# Reshaping a nanobody against an acylphosphatase

Our target is an acylphosphatase from Ruminococcus, a member of a family of small enzymes that hydrolyze acyl phosphates. The site combines a helical face with neighboring strands, offering both acidic and hydrophobic side chains.

Here is the target: MLTKRKKVRKYIRFYGQVQAVGFRWRTMQAAQLYGATGWVRNEYDDSVSMEIQGTERQIDDVIAALDRGSYIVIERMEVKQLEPVEDENGFRVKYH

And here is our starting nanobody: DVQLVESGGGSVQAGGSLRLSCAASGRLDSSYNLAWFRQAPGKEREFVVAIVRKIGAKSYADSVKGRFTISVDNAKDTVYLQMNSLKPEDTAVYYCAAGRSVSFEPESFDYWGLGTQVTVSS

Structure prediction before any mutation:
Amino acid sequence: MLTKRKKVRKYIRFYGQVQAVGFRWRTMQAAQLYGATGWVRNEYDDSVSMEIQGTERQIDDVIAALDRGSYIVIERMEVKQLEPVEDENGFRVKYH
Amino acid sequence: DVQLVESGGGSVQAGGSLRLSCAASGRLDSSYNLAWFRQAPGKEREFVVAIVRKIGAKSYADSVKGRFTISVDNAKDTVYLQMNSLKPEDTAVYYCAAGRSVSFEPESFDYWGLGTQVTVSS
Repeated sequence: MLTKRKKVRKYIRFYGQVQAVGFRWRTMQAAQLYGATGWVRNEYDDSVSMEIQGTERQIDDVIAALDRGSYIVIERMEVKQLEPVEDENGFRVKYH
Repeated sequence: DVQLVESGGGSVQAGGSLRLSCAASGRLDSSYNLAWFRQAPGKEREFVVAIVRKIGAKSYADSVKGRFTISVDNAKDTVYLQMNSLKPEDTAVYYCAAGRSVSFEPESFDYWGLGTQVTVSS
């Protein structure tokens, strides 16, 4: 018997050397590869924020993929749980 | 199988410091995140701090930011919690935990220590 995988949604904020180092593009590539939906955005305080939706496994795989790149240094992250949204497609870079 | 063993708990006056250690008995591959939780009498177990080992990112509960620091000695499979500027409200049993998720909820952790008591008096 197959059990449907539960989708969850998270807000994550990344601090460190995360702007102007290809971090948003790397995140979008990883999200597309693992099938997560949502968006990623630079913030005015030099942090990067994202909302990401998928199974726990999909989200964990995206996060683990962010260890690539010699210029990306993730020092701290904040995680909040959100309610899933319906009918979200793709993962995009978002601007203010 | 992995066993987590906490140490370094004790009693201290407010404003003081303690350093907790958590040693893993088996090898945890880098996909396991390491975290500290705490539980005060009559309260639910709450998140304190975690390190996402694959990327090195750290996450702190708001109540401990600037006062607590997590670190890892990967050669010894040991995680540390440096607790500075301790307050009476930090009094709790502190638990070490390991799990693969970034949810940082107790249900997302596969391995737990038995806990070490920290008591902070006024």

Residues are numbered sequentially along each chain, without an antibody numbering scheme. Every structure and binding outcome here is a prediction, with no experimental affinity measurement behind it.

At the outset, the binder's CDR2 loop lies along the target's strand at Glu75 and Met77 and reaches helical Asp67. Its CDR3 loop meets target Lys10, Glu56, Asp60, Ile63, Met77 and Val79. Each round makes two swaps in the best design so far, which we call the parent sequence.

## 1. K58L and V102L

We begin with K58L in CDR2 and V102L in CDR3, and predicted binding is much weaker. In the parent, binder Lys58 makes backbone hydrogen bonds with target Glu75 and Met77, while binder Val102 rests against target Ile63 and Met77. The variant has no reliable placement, so we cannot tell which interaction suffers. We keep the starting design.

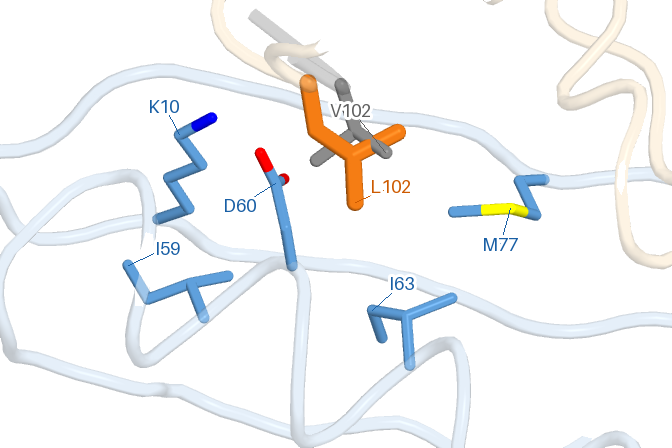
V102L near target Asp60, Ile63 and Met77, with the old side chain gray, the new one orange and target residues blue. These views use one predicted model apiece and draw its polar contacts as dashes; a bond that most other predictions lack is treated as absent in the text.

## 2. I55V and F104W

With I55V in CDR2 and F104W in CDR3, predicted binding is stronger. The smaller binder Val55 keeps target Asp67 and Ile74 but gives up Leu66. Binder Trp104 only grazes target Val79, where phenylalanine sits snugly. These reduced contacts do not explain the gain. Both swaps enter the parent sequence.

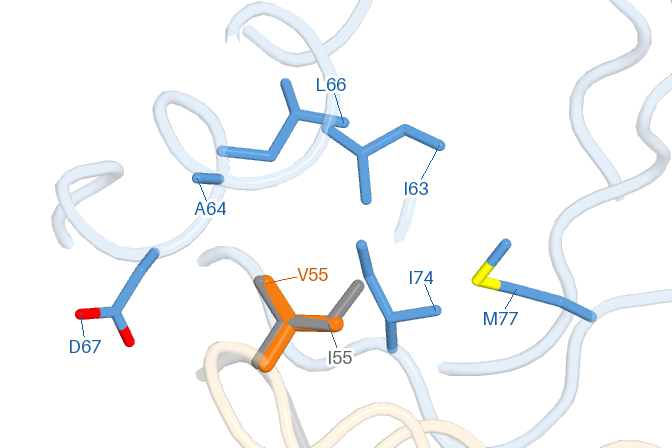
I55V beside target Leu66, Asp67 and Ile74.

## 3. S59T and S101G

Pairing S59T in CDR2 with S101G in CDR3 makes predicted binding far weaker. Binder Thr59 preserves serine's hydrogen bond to the backbone of target Met77. Binder Gly101 loses the bond to target Glu56 and bonds to Asp60 through its backbone instead. Glycine may loosen the loop, or threonine's methyl group may fit poorly. Neither is kept.

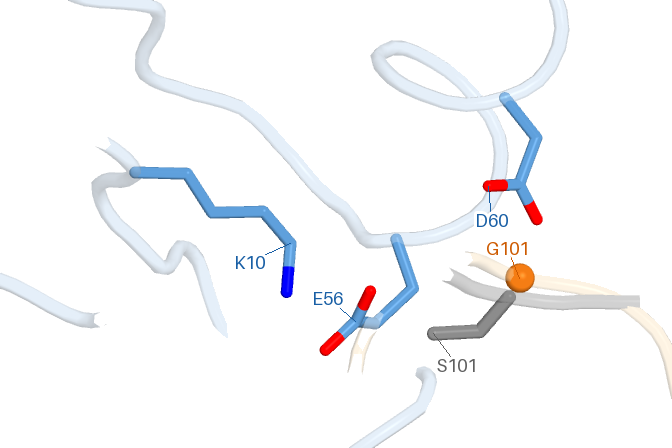
S101G near target Lys10, Glu56 and Asp60.

## 4. K58R and S101M

Next come K58R and S101M, and predicted binding is much weaker. Binder Arg58 retains the backbone pairing, but Met101 merely leans on target Glu56, which serine hydrogen bonds. Binder Val102 trades its packing on target Lys10 and Val79 for a backbone bond to Lys10, and binder Ser103 loses its bond to that lysine. A disturbed CDR3 may be the cost, and the parent stands.

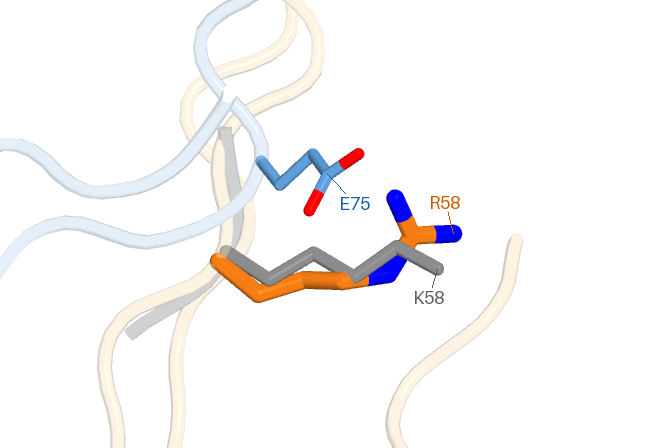
K58R beside target Glu75.

## 5. R100P and S101H

R100P and S101H, neighbors in CDR3, give stronger predicted binding. Binder Pro100, like the arginine, only brushes target Asp60. Where serine bonds to target Glu56, binder His101 lies against both acids and hydrogen bonds to Asp60.

Binder Val102 gains backbone bonds to target Lys10 and Asp60, and Trp104 settles onto target Val79, although some packing is lost at binder positions 52, 55 and 102. Proline may steady the loop while histidine offers the acids a polar ring, but we cannot divide the credit. Both carry forward.

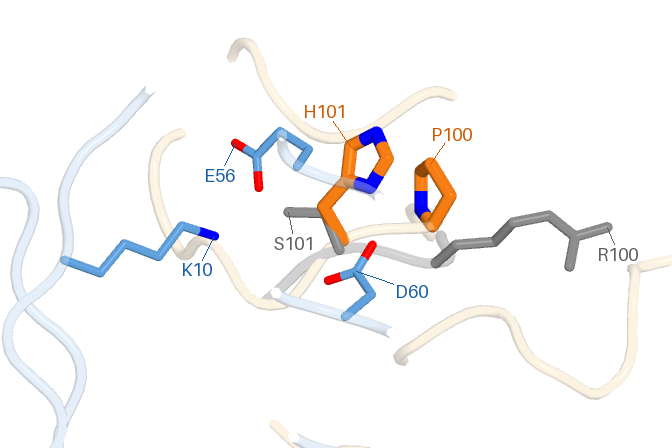
R100P and S101H near target Lys10, Glu56 and Asp60.

## 6. V52N and S59N

Two CDR2 swaps, V52N and S59N, leave predicted binding far weaker. In the parent, binder Val52 just reaches target Met77, and Ser59 bonds to that residue's backbone. No dependable complex emerges for the variant. Asparagine's amide may suit neither the greasy neighborhood nor the geometry of serine's bond. We discard both.

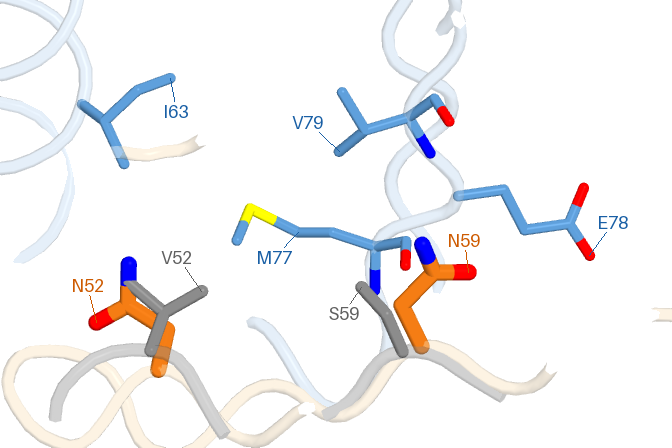
V52N and S59N around target Ile63, Met77 and Val79.

## 7. G56D and S59L

Staying in CDR2 with G56D and S59L, we get much weaker predicted binding. Binder Asp56, like glycine, skims target Ile74 and Glu75, but brings a negative charge near that glutamate. Binder Leu59 trades the backbone hydrogen bond for packing on target Met77 and Val79. Binder Val52 and Val55 also regain packing, so added hydrophobic contact seems not to compensate. The parent stays.

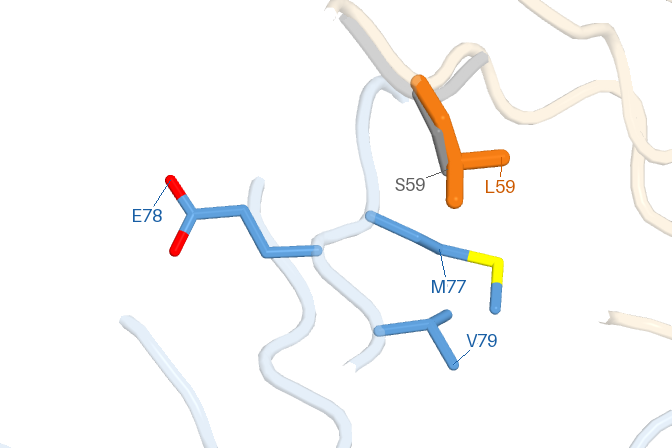
S59L beside target Met77, Glu78 and Val79.

## 8. G56P and W104F

Predicted binding under G56P and W104F is far weaker. Binder Pro56 remains at the fringe of target Ile74 and Glu75, and Phe104 covers target Val79 as tryptophan does. Binder Val55 and Ala57 even gain contact, so the contacts leave this loss unexplained. Proline might forbid a backbone shape that glycine allows. Neither swap survives.

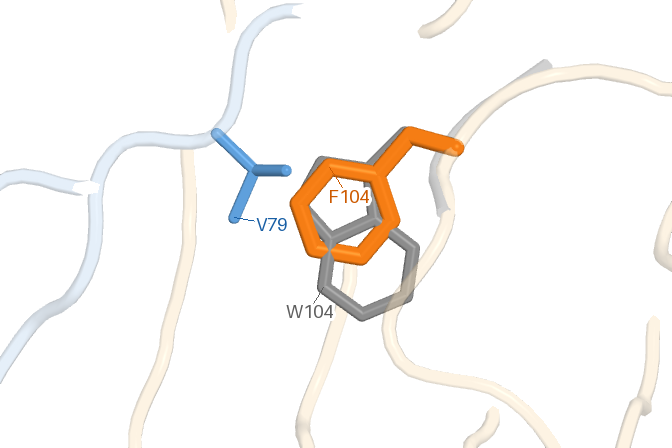
W104F beside target Val79.

## 9. H101S and E105D

For H101S and E105D, both in CDR3, predicted binding comes out much weaker. The swaps remove the binder histidine that bonds to target Asp60 and shorten the glutamate resting on target Gln81. Either could matter, but the modelled arrangement is too uncertain to read. We retain the parent sequence.

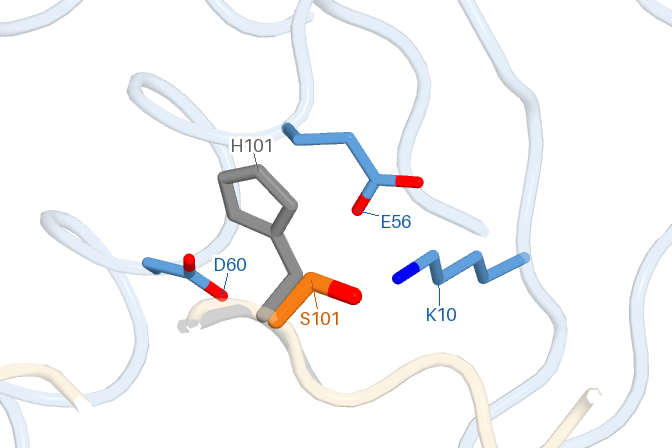
H101S near target Lys10, Glu56 and Asp60.

## 10. S59L and S103D

Now take S59L with S103D in CDR3: predicted binding is far weaker. Leucine cannot supply the hydroxyl that binder Ser59 offers target Met77. Binder Ser103 lightly touches target Lys10, Glu56 and Gln81, so aspartate there might be repelled by Glu56. That remains a guess without a trustworthy structure. Both are dropped.

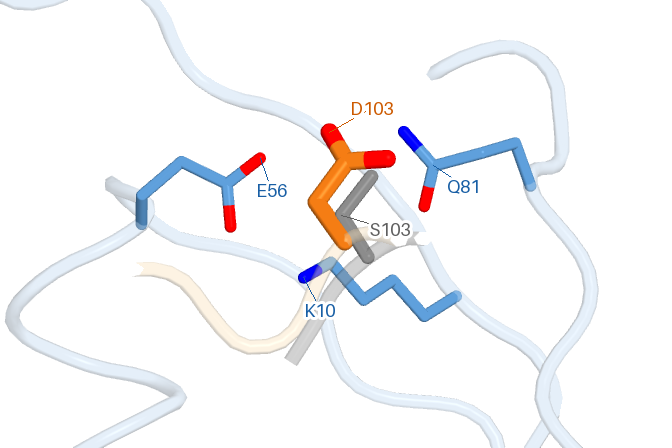
S103D near target Lys10, Glu56 and Gln81, with the variant laid onto the earlier design's pose.

## 11. V52R and S103D

Combining V52R with S103D also yields much weaker predicted binding, with no convincing fit to the target. Binder position 52 goes from a small hydrophobe beside target Met77 to a long, charged side chain that may crowd it. Aspartate at binder position 103 is again a suspect, though never tested alone. The parent holds.

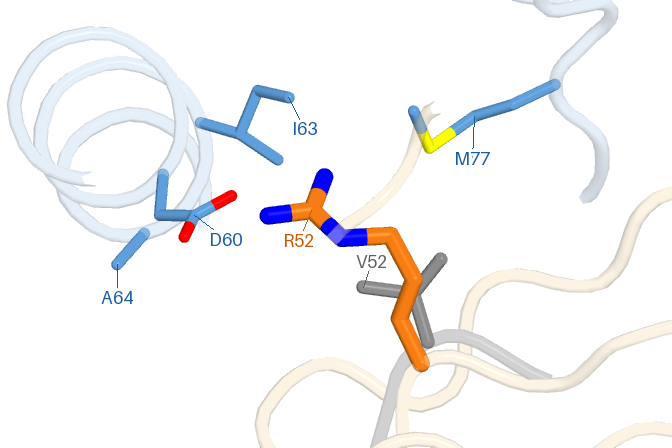
V52R near target Asp60, Ile63 and Met77, with the variant overlaid on the earlier design's pose.

## 12. H101R and V102Q

After H101R and V102Q, predicted binding is far weaker. Arginine might seem a natural partner for the target acids beside binder His101, but it is longer and more flexible. Glutamine puts a polar group where binder Val102 meets hydrophobic target Ile63. The variant's position is unresolved, leaving both explanations open, and we keep neither swap.

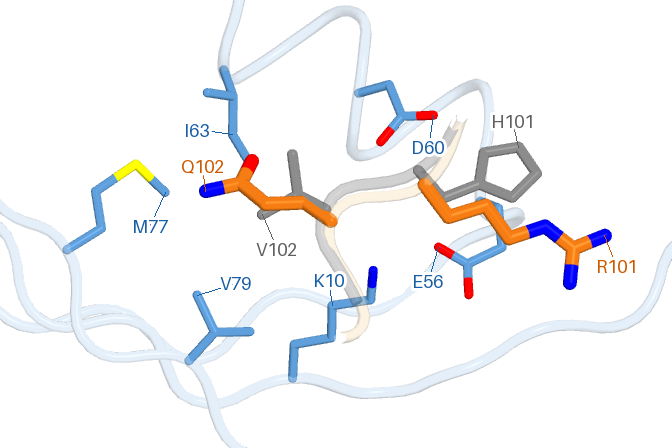
H101R and V102Q near target Glu56, Asp60 and Ile63, with the variant superimposed on the earlier design's pose.

## 13. S59G and V102F

S59G together with V102F makes predicted binding much weaker. Binder Gly59 loses the hydrogen bond to target Met77 and hardly reaches it. Binder Phe102 keeps valine's packing on target Ile63 and backbone bond to Lys10, but now presses on Asp60 without bonding to it. The ring may be too bulky here. The parent is unchanged.

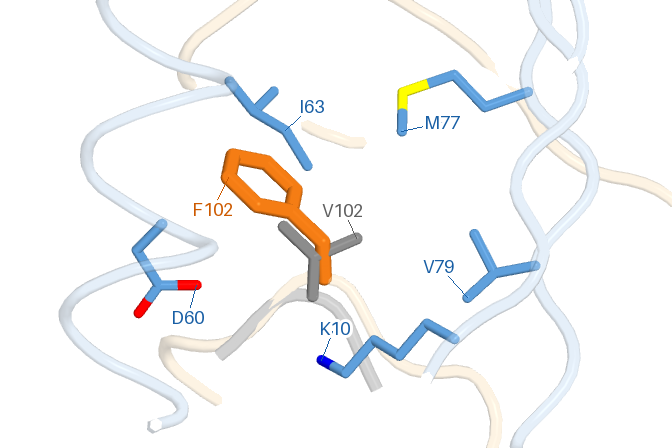
V102F among target Lys10, Asp60, Ile63 and Met77.

## 14. V55Y and S59G

With V55Y and S59G, predicted binding is again far weaker. Binder Tyr55 extends valine's contact with target Asp67 to Ile63 and Ala64, and hydrogen bonds to the Ile63 backbone. Binder Gly59 again lacks the bond to target Met77. That loss may outweigh the new contacts, or tyrosine may itself be awkward. We set both aside.

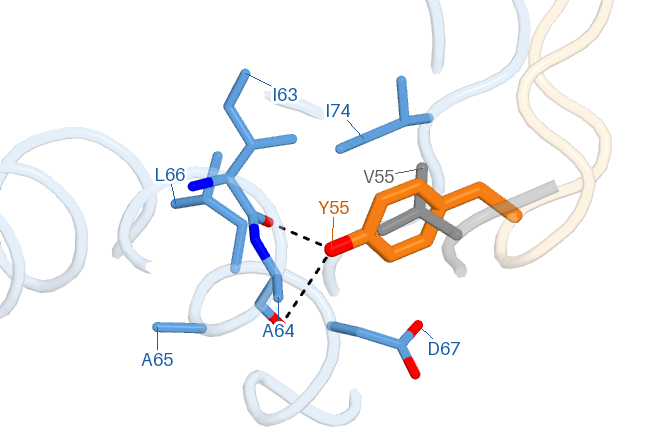
V55Y beside target Ile63, Ala64 and Asp67.

## 15. S59M and V102K

S59M and V102K produce much weaker predicted binding. Methionine removes the binder hydroxyl that bonds to target Met77. Lysine brings a charge to the binder position facing target Ile63, close to the positive Lys10. Both look unfavorable, though there is no credible complex to inspect. The parent sequence remains.

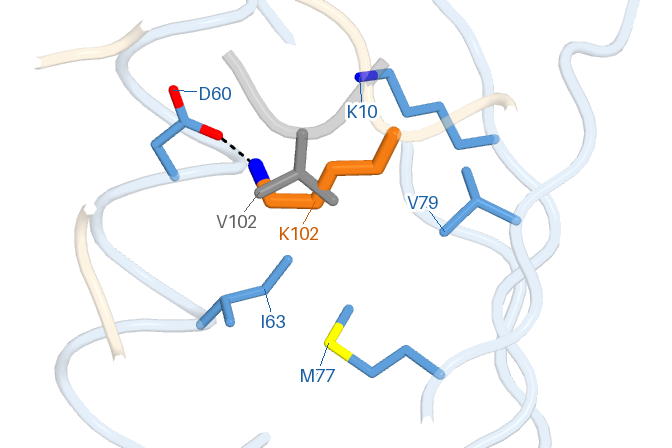
V102K near target Lys10, Asp60 and Ile63.

## 16. H101S and W104E

When we make H101S and W104E, predicted binding is far weaker. The binder gives up the histidine against target Glu56 and Asp60, and the aromatic ring over target Val79. Glutamate is plausibly a poor partner for that valine, but the new contacts cannot be established. Neither swap is retained.

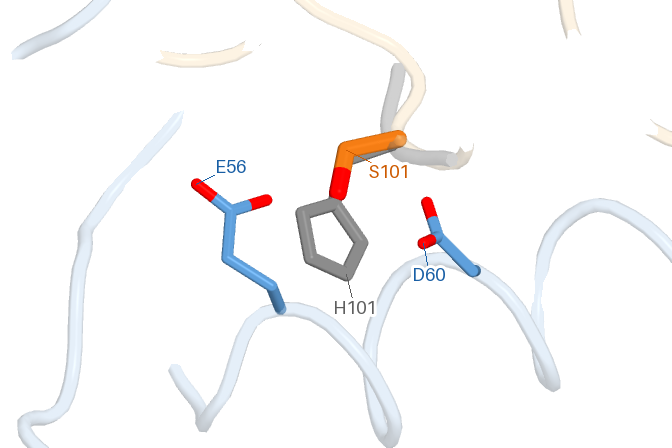
H101S beside target Glu56 and Asp60.

## 17. V102A and S103N

V102A and S103N leave predicted binding about the same. Binder Ala102 keeps the backbone bonds to target Lys10 and Asp60 but loses contact with Ile63. Binder Asn103 hydrogen bonds to and lies against target Glu56, which serine only grazes. The gain may offset the loss. We stay with the parent.

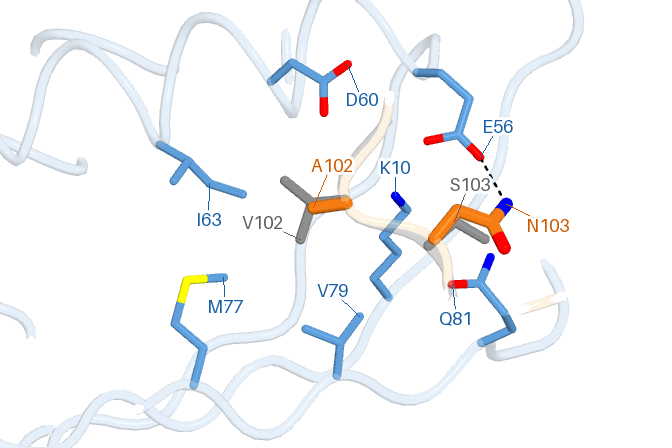
V102A and S103N near target Lys10, Glu56, Asp60 and Ile63.

## 18. V55M and V102I

With V55M and V102I, predicted binding is stronger. Binder Met55 keeps valine's contact with target Asp67 and adds Ile63 and Ile74. Binder Ile102 preserves the backbone bonds to target Lys10 and Asp60 and the packing on Ile63, while reaching Met77, which binder Ala57 no longer covers. Together, these modestly larger hydrophobes seem to fill the space between helix and strand better. Both are kept.

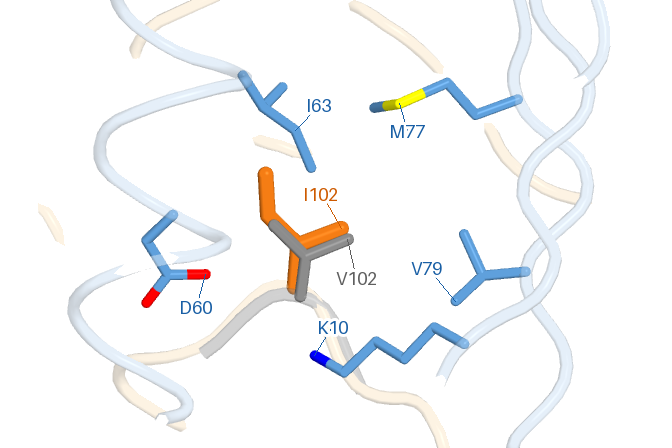
V102I among target Lys10, Asp60, Ile63 and Met77.

## What this target wants

The best design comes from round 18 and carries I55M, R100P, S101H, V102I and F104W relative to the start. Its modelled interface is confident, and its predicted binding is far stronger than the starting nanobody's.

Here is its sequence: DVQLVESGGGSVQAGGSLRLSCAASGRLDSSYNLAWFRQAPGKEREFVVAIVRKMGAKSYADSVKGRFTISVDNAKDTVYLQMNSLKPEDTAVYYCAAGPHISWEPESFDYWGLGTQVTVSS

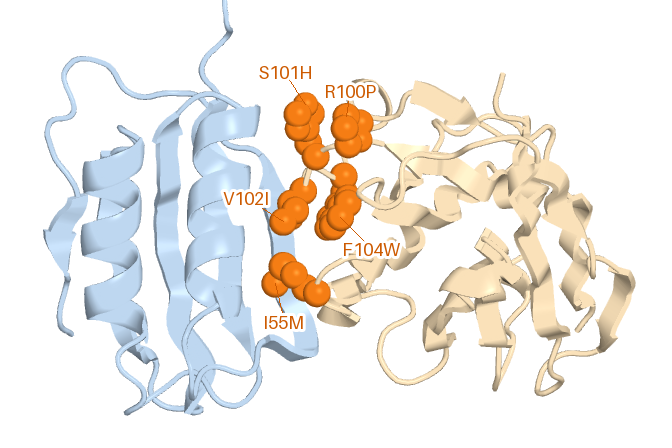
The final complex, with the target pale blue, the binder pale orange and side chains that differ from the start as orange spheres.

The predictions favor a CDR2 that follows the target's strand, with the backbone of binder Lys58 paired to target Glu75 and Met77, and binder Ser59 bonded to the Met77 backbone. Every variant replacing that serine has weaker predicted binding, even with threonine, though each carries a second swap. In the framework, binder Tyr60 rests on target Arg76, and binder Lys65 forms a salt bridge with target Glu78.

For the target's hydrophobic patch of Ile63, Ile74 and Met77, they favor medium-sized, nonaromatic side chains: methionine at binder position 55 and isoleucine at 102, whose backbone bonds to target Lys10 and Asp60. Shape seems to matter, since the variant with leucine at 102 fares poorly.

At the target's Glu56 and Asp60, they favor binder His101 preceded by proline, with a small neutral polar residue at binder position 103. Binder position 104 suits an aromatic ring over target Val79.

They disfavor designs with aromatic, polar or charged residues at binder position 102, acids at 103 or 104, or replacements for binder Val52 or Gly56. Because every swap is tested with a partner, these preferences are inferences from pairs.